# Mutations at the interface of a minibinder with a DUF302 protein

The target is a DUF302 domain-containing protein from Planococcaceae.

Target sequence: MNTYIKETTKTRNEAIQAIEISLQQAKFGVLWNFDLSAKLEEKGVQPPAPYTVLEVCKPSIAANVLNESLLAGAFLPCKIVVYEEDEVIKIAMPLPTKLMEGFDNERILTEVKEAEQQLIRCIDQAAD

Starting minibinder: GLSKEELLQEIAEAKAILFSIPDIDENFPISEEQAQELKEIGEFVLSLYREAVRRVEGRLSEVQVEYLRQDADLFQIYLDAMAN

In silico complex, binder last:
Amino acid sequence: MNTYIKETTKTRNEAIQAIEISLQQAKFGVLWNFDLSAKLEEKGVQPPAPYTVLEVCKPSIAANVLNESLLAGAFLPCKIVVYEEDEVIKIAMPLPTKLMEGFDNERILTEVKEAEQQLIRCIDQAAD
Amino acid sequence: GLSKEELLQEIAEAKAILFSIPDIDENFPISEEQAQELKEIGEFVLSLYREAVRRVEGRLSEVQVEYLRQDADLFQIYLDAMAN
């Protein structure tokens, strides 16, 4: 299982607002809020559904990971997507622990697992 | 050629520059000329990013490759929109 997925009865905009609030409460920053579907429409491409990408980072965890290996920076920051599928809004995150499995470093894996658990709680809170 | 470590370092450095572009474009009052210059810098850095990914991808997991390619595609879409 490479991705955590949660459904919500909220609208996409409500879900984005809720996830941004829960992330802020957990001291994660949103580095980039990118409305992918809106940008595709600007280029004359019809998107299959509303779709937003959030690039998120907790600086303390990112710093700890980078202190162990600058190479892990290639797989940062964490990515959360909010999209519509089958008339249901979903919040999904590719699991950071799956991205970092190839790093043979227990400190990196511990930090990434901590971030993942916190982000799952943020997603669960936002989806409620 | 470059080692896996050197290629991943180049990717990380290029990505840091690429993330600064939406921040500048969205949060500072820049002219259309400045936005076009920023876009051109972004296109160049993105080309370096993509080349480093192509050179290292055979040494990465599928999940890692997909993550890096997705970031390239997102930045490309953003940069293309800057010259609407």

Every structure and outcome described here comes from computational prediction, and none from experiment.

## Around the target's Phe75

The first design introduces Leu68Gln and Phe75Tyr into the starting binder. Binding to the target is predicted to be severely impaired. In the binder's third helix, Leu68 rests against target Phe75, and binder Phe75 against target Trp32. Both mutations bring polar groups to these aromatic surfaces, which may be costly, but the variant has no reliable placement to inspect.

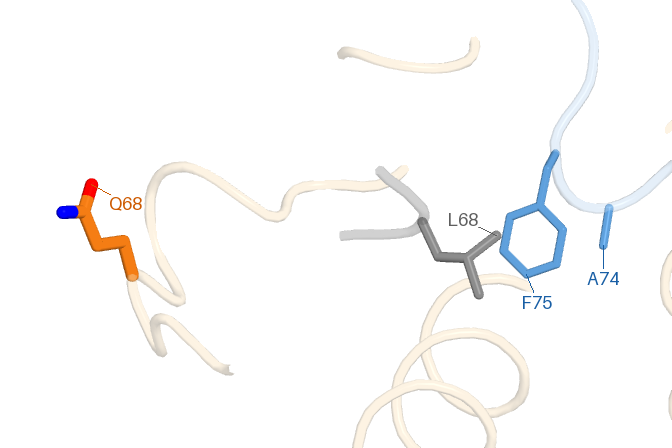
Leu68Gln, overlaid on the earlier pose beside target Ala74 and Phe75, with the old side chain gray, the new one orange and target residues blue. Dashes in these pictures mark polar contacts in a single prediction; only those that persist from model to model count as bonds in the text.

With Gln64Asn and Leu68Ile, the binder is expected to hold the target far more loosely. Binder Gln64 lies on target Phe75 and hydrogen-bonds to the backbone of target Leu99. The shorter asparagine may not reach, and isoleucine changes the shape of the neighbouring contact, although the modelled complex is too uncertain to confirm either.

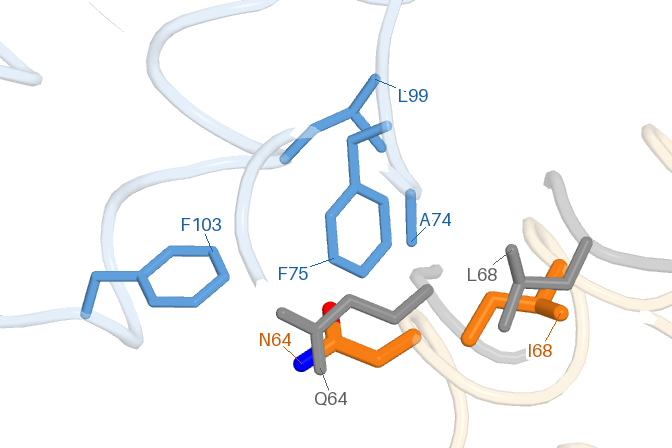
Gln64Asn and Leu68Ile near target Ala74, Phe75 and Leu99.

The binder is next altered by Lys15Ala and Leu60Val, and its predicted grip loosens. Lys15, in the first helix, donates hydrogen bonds to the backbone of target Ala74 and Leu76, which alanine's side chain cannot do. Valine shortens a loop residue that touches target Phe75. No dependable pose emerges, and either loss could be responsible.

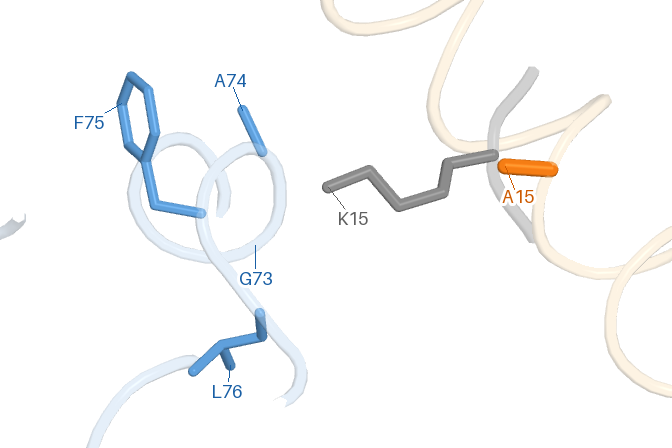
Lys15Ala, overlaid on the earlier pose, with target Gly73 to Leu76.

Under the Gln64Leu, Leu68Val and Asn84Leu variant, computed interaction with the target is strongly disfavoured. Leucine lacks the amide with which binder Gln64 bonds to the target backbone, and valine offers target Phe75 less surface than Leu68. The binder's terminal Asn84 has no stable contact to lose. These explanations are tentative, since the docking is unresolved.

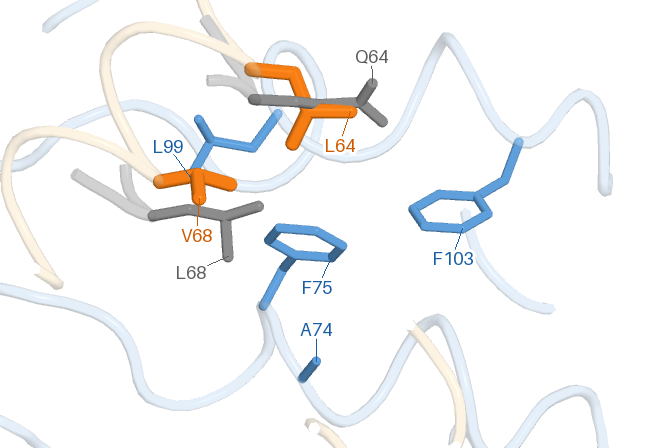
Gln64Leu and Leu68Val beside target Phe75 and Leu99.

## The third helix and its preceding loop

Predicted binding under Ile77Met alone is impaired. Binder Ile77 sits among target Phe34, Leu36, Lys39 and Leu40, whereas the methionine variant cannot be placed with confidence. This patch may suit a compact, branched side chain better than a long, flexible one.

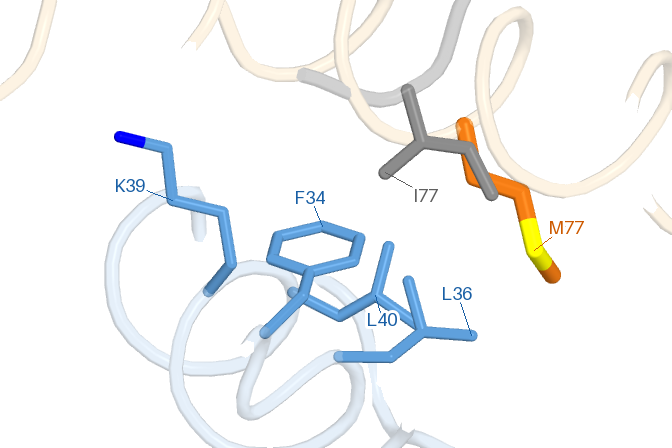
Ile77Met among target Phe34, Leu36, Lys39 and Leu40.

A design carrying Leu60Phe, Tyr67Ser and Asn84Tyr is modelled as binding more loosely. Binder Tyr67 lies against target Phe75, Lys79 and Leu99 and hydrogen-bonds to the backbone from Phe75 to Pro77. Serine would leave most of that space empty, but with the loop and terminus also changed, and no trustworthy pose, the cause stays open.

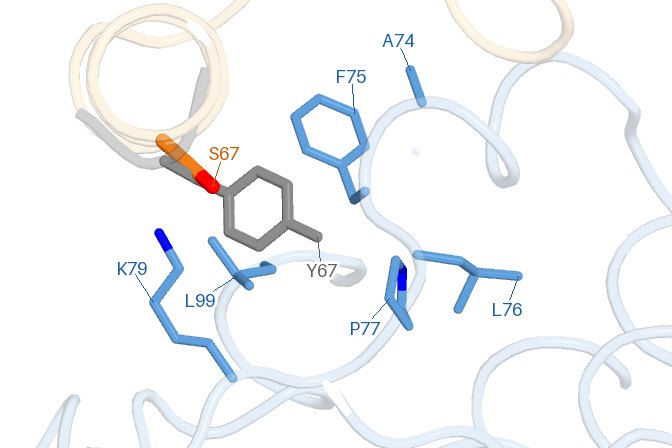
Tyr67Ser with target Phe75, Leu76, Pro77, Lys79 and Leu99.

When the binder is altered by Leu60Trp alone, its expected grip loosens sharply. Leucine's contact with target Phe75 gives way to an ill-defined complex. The large, rigid indole may fit poorly at this loop position, even though it is hydrophobic.

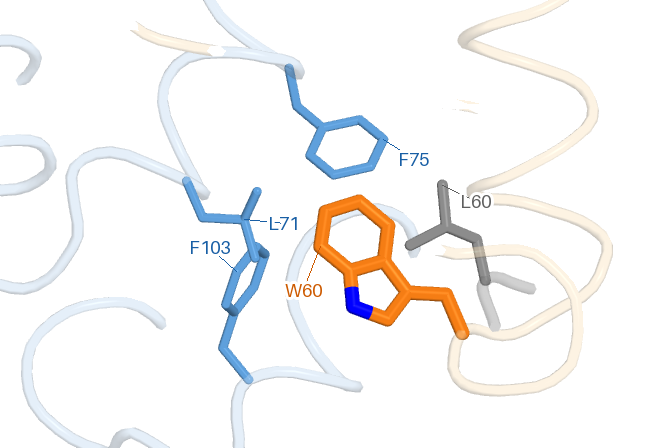
Leu60Trp near target Leu71, Phe75 and Phe103.

## The face of the target's strands

Under the Gln70Phe variant, predicted interaction is favoured, and this design becomes the current lead. Glutamine, in the binder's third helix, only grazes target Lys79. Phenylalanine settles against both Lys79 and Val53 of the target's strands, probably burying nonpolar surface that was underused. A lysine's hydrocarbon stem can be a good partner for an aromatic ring.

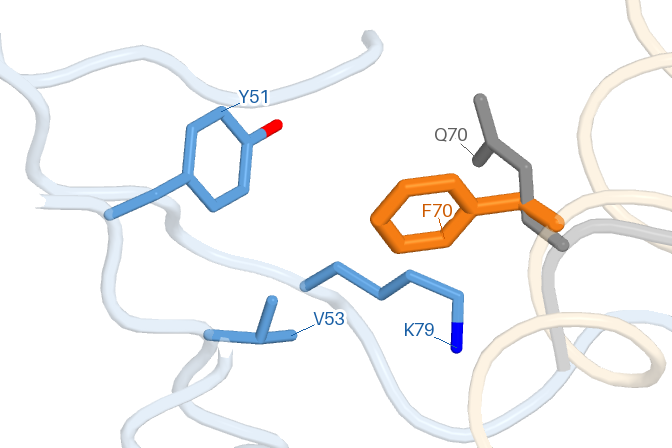
Gln70Phe with target Tyr51, Val53 and Lys79.

Binding under Tyr67Phe, Asp73Ile and Ile77Val is predicted to improve, and all three are carried forward. Binder Phe67 gives up tyrosine's hydrogen bonds but keeps its packing against target Phe75, Lys79 and Leu99, so the hydroxyl appears dispensable. Val77 retains isoleucine's partners, and position 73 stays clear of the target. Binder Phe70 now also reaches target Tyr51, though no single mutation can be credited with the gain.

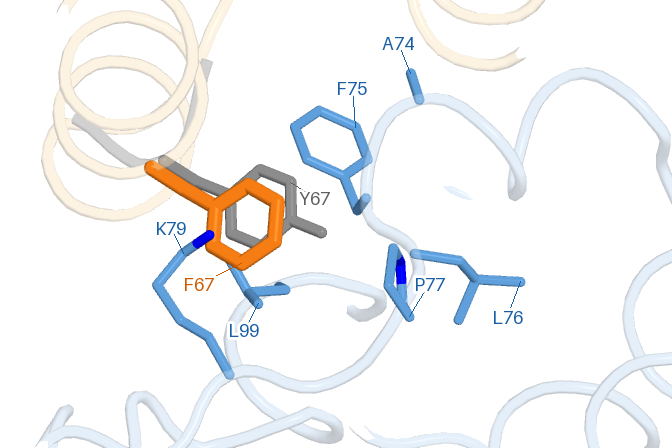
Tyr67Phe beside target Phe75, Pro77, Lys79 and Leu99.

With Pro22Val and Leu74Val, the binder is expected to hold the target more tightly, and the pair joins the current lead. Binder position 22 touches target Trp32 before and after. At binder position 74, valine keeps target Phe34 and exchanges Leu36 and Val53 for Trp32. Replacing proline might steady the first helix, or valine might fit better beneath the aromatic rings; the contacts do not decide.

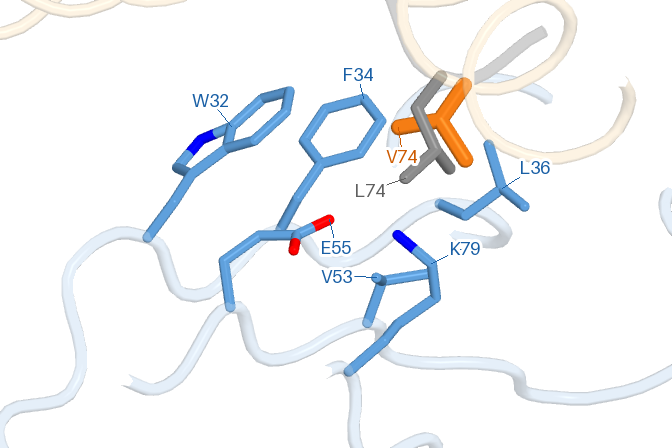
Leu74Val with target Trp32, Phe34, Leu36 and Val53.

## From the target's Ala74 backbone to Trp32

The binder is then altered by Lys15His, which greatly loosens its modelled grip. Lysine's hydrogen bonds to the backbone of target Ala74 and Leu76 disappear, and histidine merely brushes Glu55, Leu76 and Pro77. Along the same helix, binder Ile11, Ala12 and Phe19 lose target Ala74, Gly73 and Glu55, respectively, while binder Phe70 gains target Val81. Lysine's long reach and charged amine seem to anchor the first helix, consistent with the earlier design containing Lys15Ala.

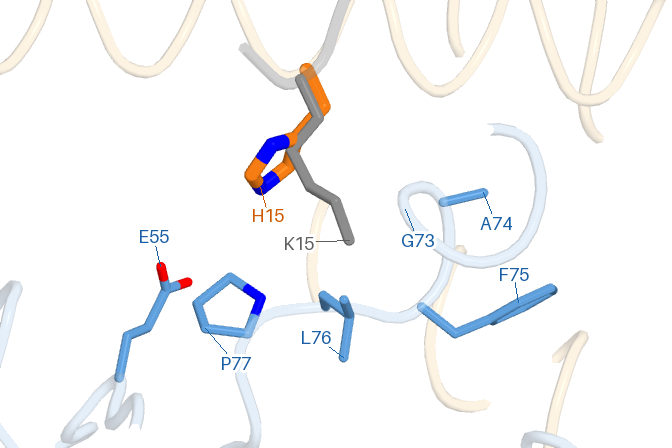
Lys15His near target Glu55, Ala74, Leu76 and Pro77.

Under the binder's Phe75Val variant, predicted interaction is disfavoured. Phenylalanine lies against target Trp32, whereas valine makes no lasting contact with the target. It is probably too short to reach the indole.

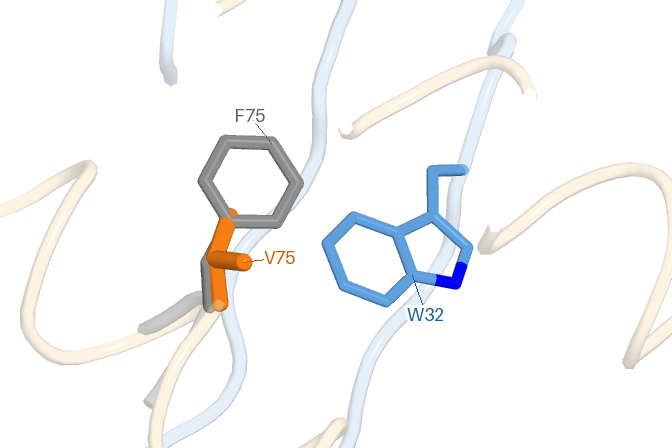
The binder's Phe75Val beside target Trp32.

Computed binding under Ile30Leu, Phe67Ser and Val74Leu is impaired. Binder position 30 remains outside the interface, and Leu74 regains target Leu36 and Val53. Ser67, however, scarcely meets target Phe75 and Leu99 and loses the ring's contacts with Lys79 and Pro94. Elsewhere, binder Val63 leaves target Lys98, while binder Leu60 and Asp80 pack against target Phe75 and Lys43, respectively. The missing ring is a plausible cause, although it is not isolated.

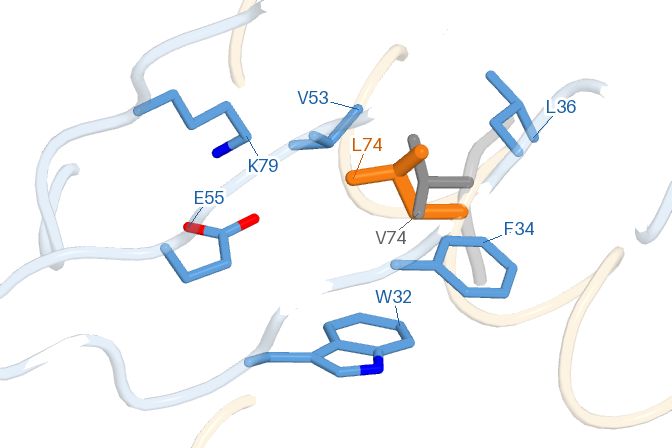
Val74Leu with target Trp32, Phe34, Leu36 and Val53.

## The target's Leu71, Phe75 and Lys79

A design with Leu8Arg and Gln9Arg is predicted to bind far more loosely. In the binder's first helix, Leu8 touches target Leu71 and Phe75, and Gln9 touches Leu71. No convincing complex is found, perhaps because this nonpolar patch cannot compensate for burying the arginines' charges.

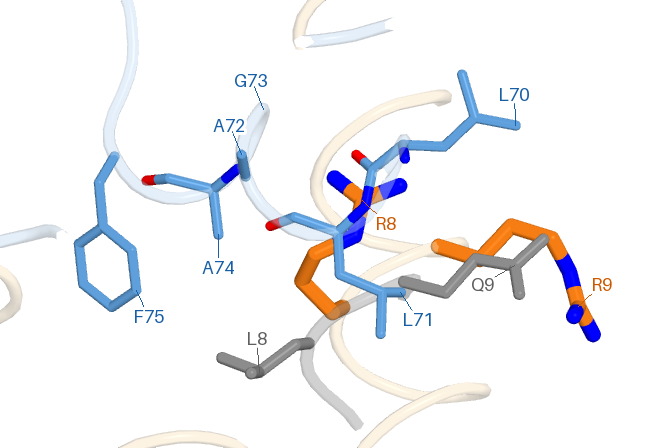
Leu8Arg and Gln9Arg, overlaid on the earlier pose, near target Leu71 and Phe75.

Altering the binder by Phe67His and Tyr78Leu markedly loosens its expected grip. Histidine puts a smaller, polar ring where Phe67 meets target Phe75, Lys79, Pro94 and Leu99. Leucine removes the ring that lies on target Trp32 and Phe34. Either could weaken packing, and the variant's position on the target is uncertain.

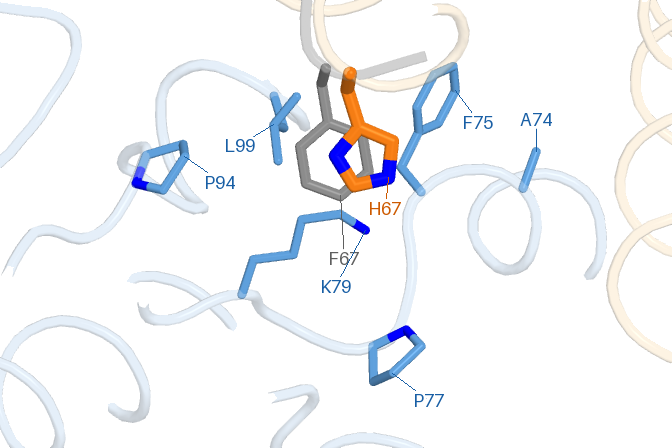
Phe67His with target Phe75, Lys79, Pro94 and Leu99.

Under the Leu8Phe and Asp71Ile variant, predicted interaction is strongly disfavoured. Binder Asp71 sits near the like-charged target Glu55, but it also forms a salt bridge with target Lys79, which isoleucine cannot. Phenylalanine at binder position 8 may meanwhile crowd target Leu71 and Phe75. Without a credible pose, both explanations remain inferences.

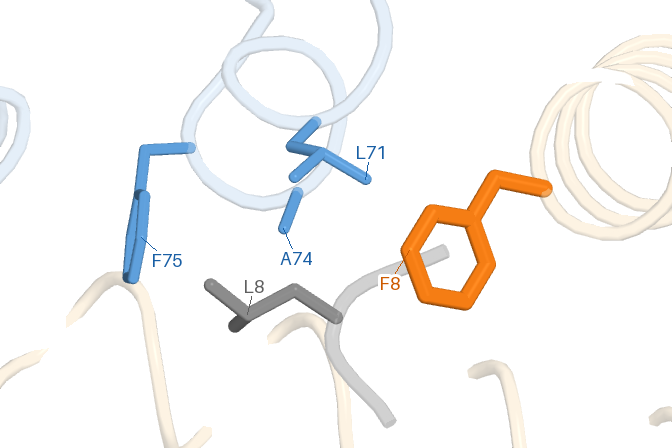
Leu8Phe, overlaid on the earlier pose, with target Leu71, Ala74 and Phe75.

## The rim and the aromatic patches

Binding under Gln9Leu and Ala81Ser is predicted to improve, and both enter the current lead. Binder Leu9 keeps glutamine's contact with target Leu71, now pairing one hydrophobic side chain with another. Binder Ser81 keeps alanine's contact with target Lys39 but not Lys43. The leucine pairing offers the readier explanation, though the mutations are not separated.

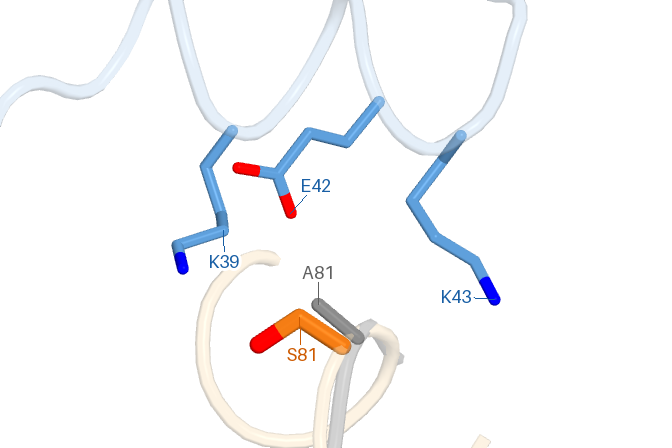
Ala81Ser near target Lys39, Glu42 and Lys43.

With Glu6Gln, Tyr49Leu and Tyr78Phe, the modelled binder holds the target more tightly, and these mutations are retained. Binder positions 6 and 49 have no persistent target contact before or after. Phe78 lies on target Trp32 and Phe34 as tyrosine does, and binder Ser81 drifts from target Lys39. The contacts do not explain this improvement.

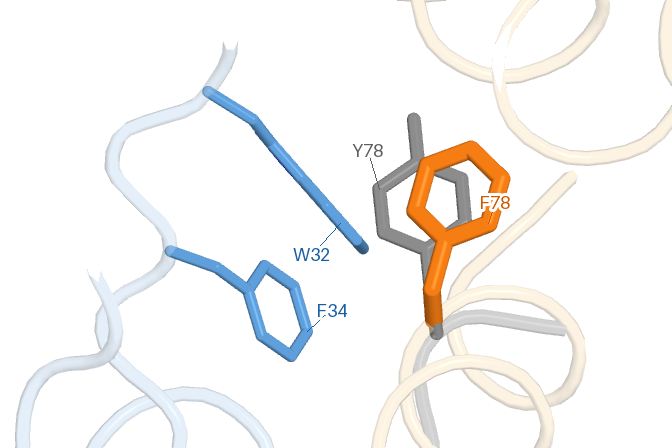
Tyr78Phe against target Trp32 and Phe34.

The binder is altered by Val22Leu, Gln64Asp and Leu68Phe, and its predicted grip loosens. Binder Leu22 still touches target Trp32, and Phe68 adds target Ala74 to its contact with Phe75. Asp64 stays against target Phe75 and Leu99 but loses glutamine's hydrogen bond, and binder Val63 separates from target Lys98 and Leu99. A carboxylate cannot donate to a backbone carbonyl, which may contribute to the decline.

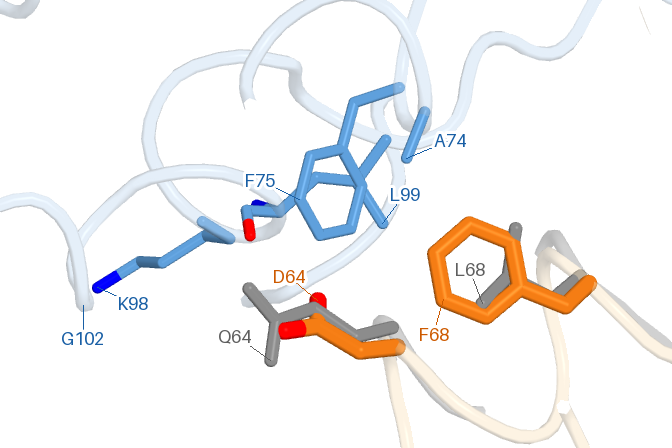
Gln64Asp and Leu68Phe with target Ala74, Phe75, Lys98 and Leu99.

## What the target asks of a binder

The best design overall is the lead completed by Glu6Gln, Tyr49Leu and Tyr78Phe. It also carries Gln9Leu, Pro22Val, Tyr67Phe, Gln70Phe, Asp73Ile, Leu74Val, Ile77Val and Ala81Ser. Its interface is confidently modelled, and its predicted binding is far better than that of the starting binder.

Final minibinder: GLSKEQLLLEIAEAKAILFSIVDIDENFPISEEQAQELKEIGEFVLSLLREAVRRVEGRLSEVQVEFLRFDAIVFQVFLDSMAN

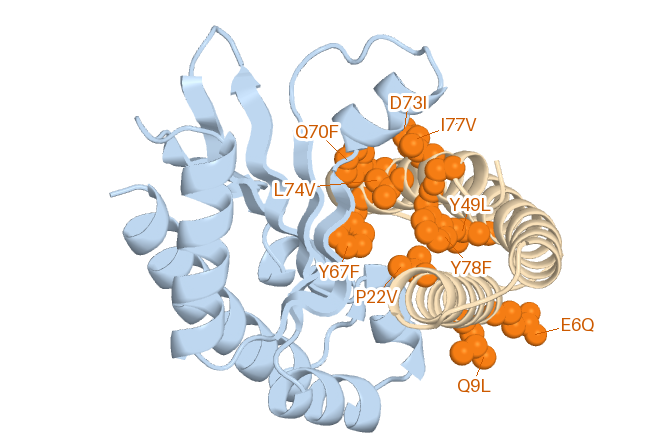
The final complex, with the target pale blue, the binder pale orange and side chains that differ from the start as orange spheres.

The predictions favour closely fitted nonpolar side chains over the target's hydrophobic patches. Around target Leu71 and Phe75, these are leucines at binder positions 8, 9, 60 and 68, together with Phe67. Over the target's strands, Phe70 covers Tyr51, Val53 and Lys79, while the binder's Phe19, Val22, Val74, Phe75 and Phe78 gather around target Trp32. A compact, branched residue suits binder position 77, beside target Phe34 and Leu40.

They also favour keeping the binder's polar anchors: Lys15 for the backbone of target Ala74 and Leu76, Gln64 for the backbone of Leu99, and Asp71 for Lys79. Of these, only Lys15 is tested alone.

Single mutations argue against histidine at binder position 15, tryptophan at 60, valine at 75 and methionine at 77. Combined mutations warn, less directly, against arginines beside target Leu71, small or polar replacements for the ring at binder position 67, and changes to binder Gln64 or Leu68.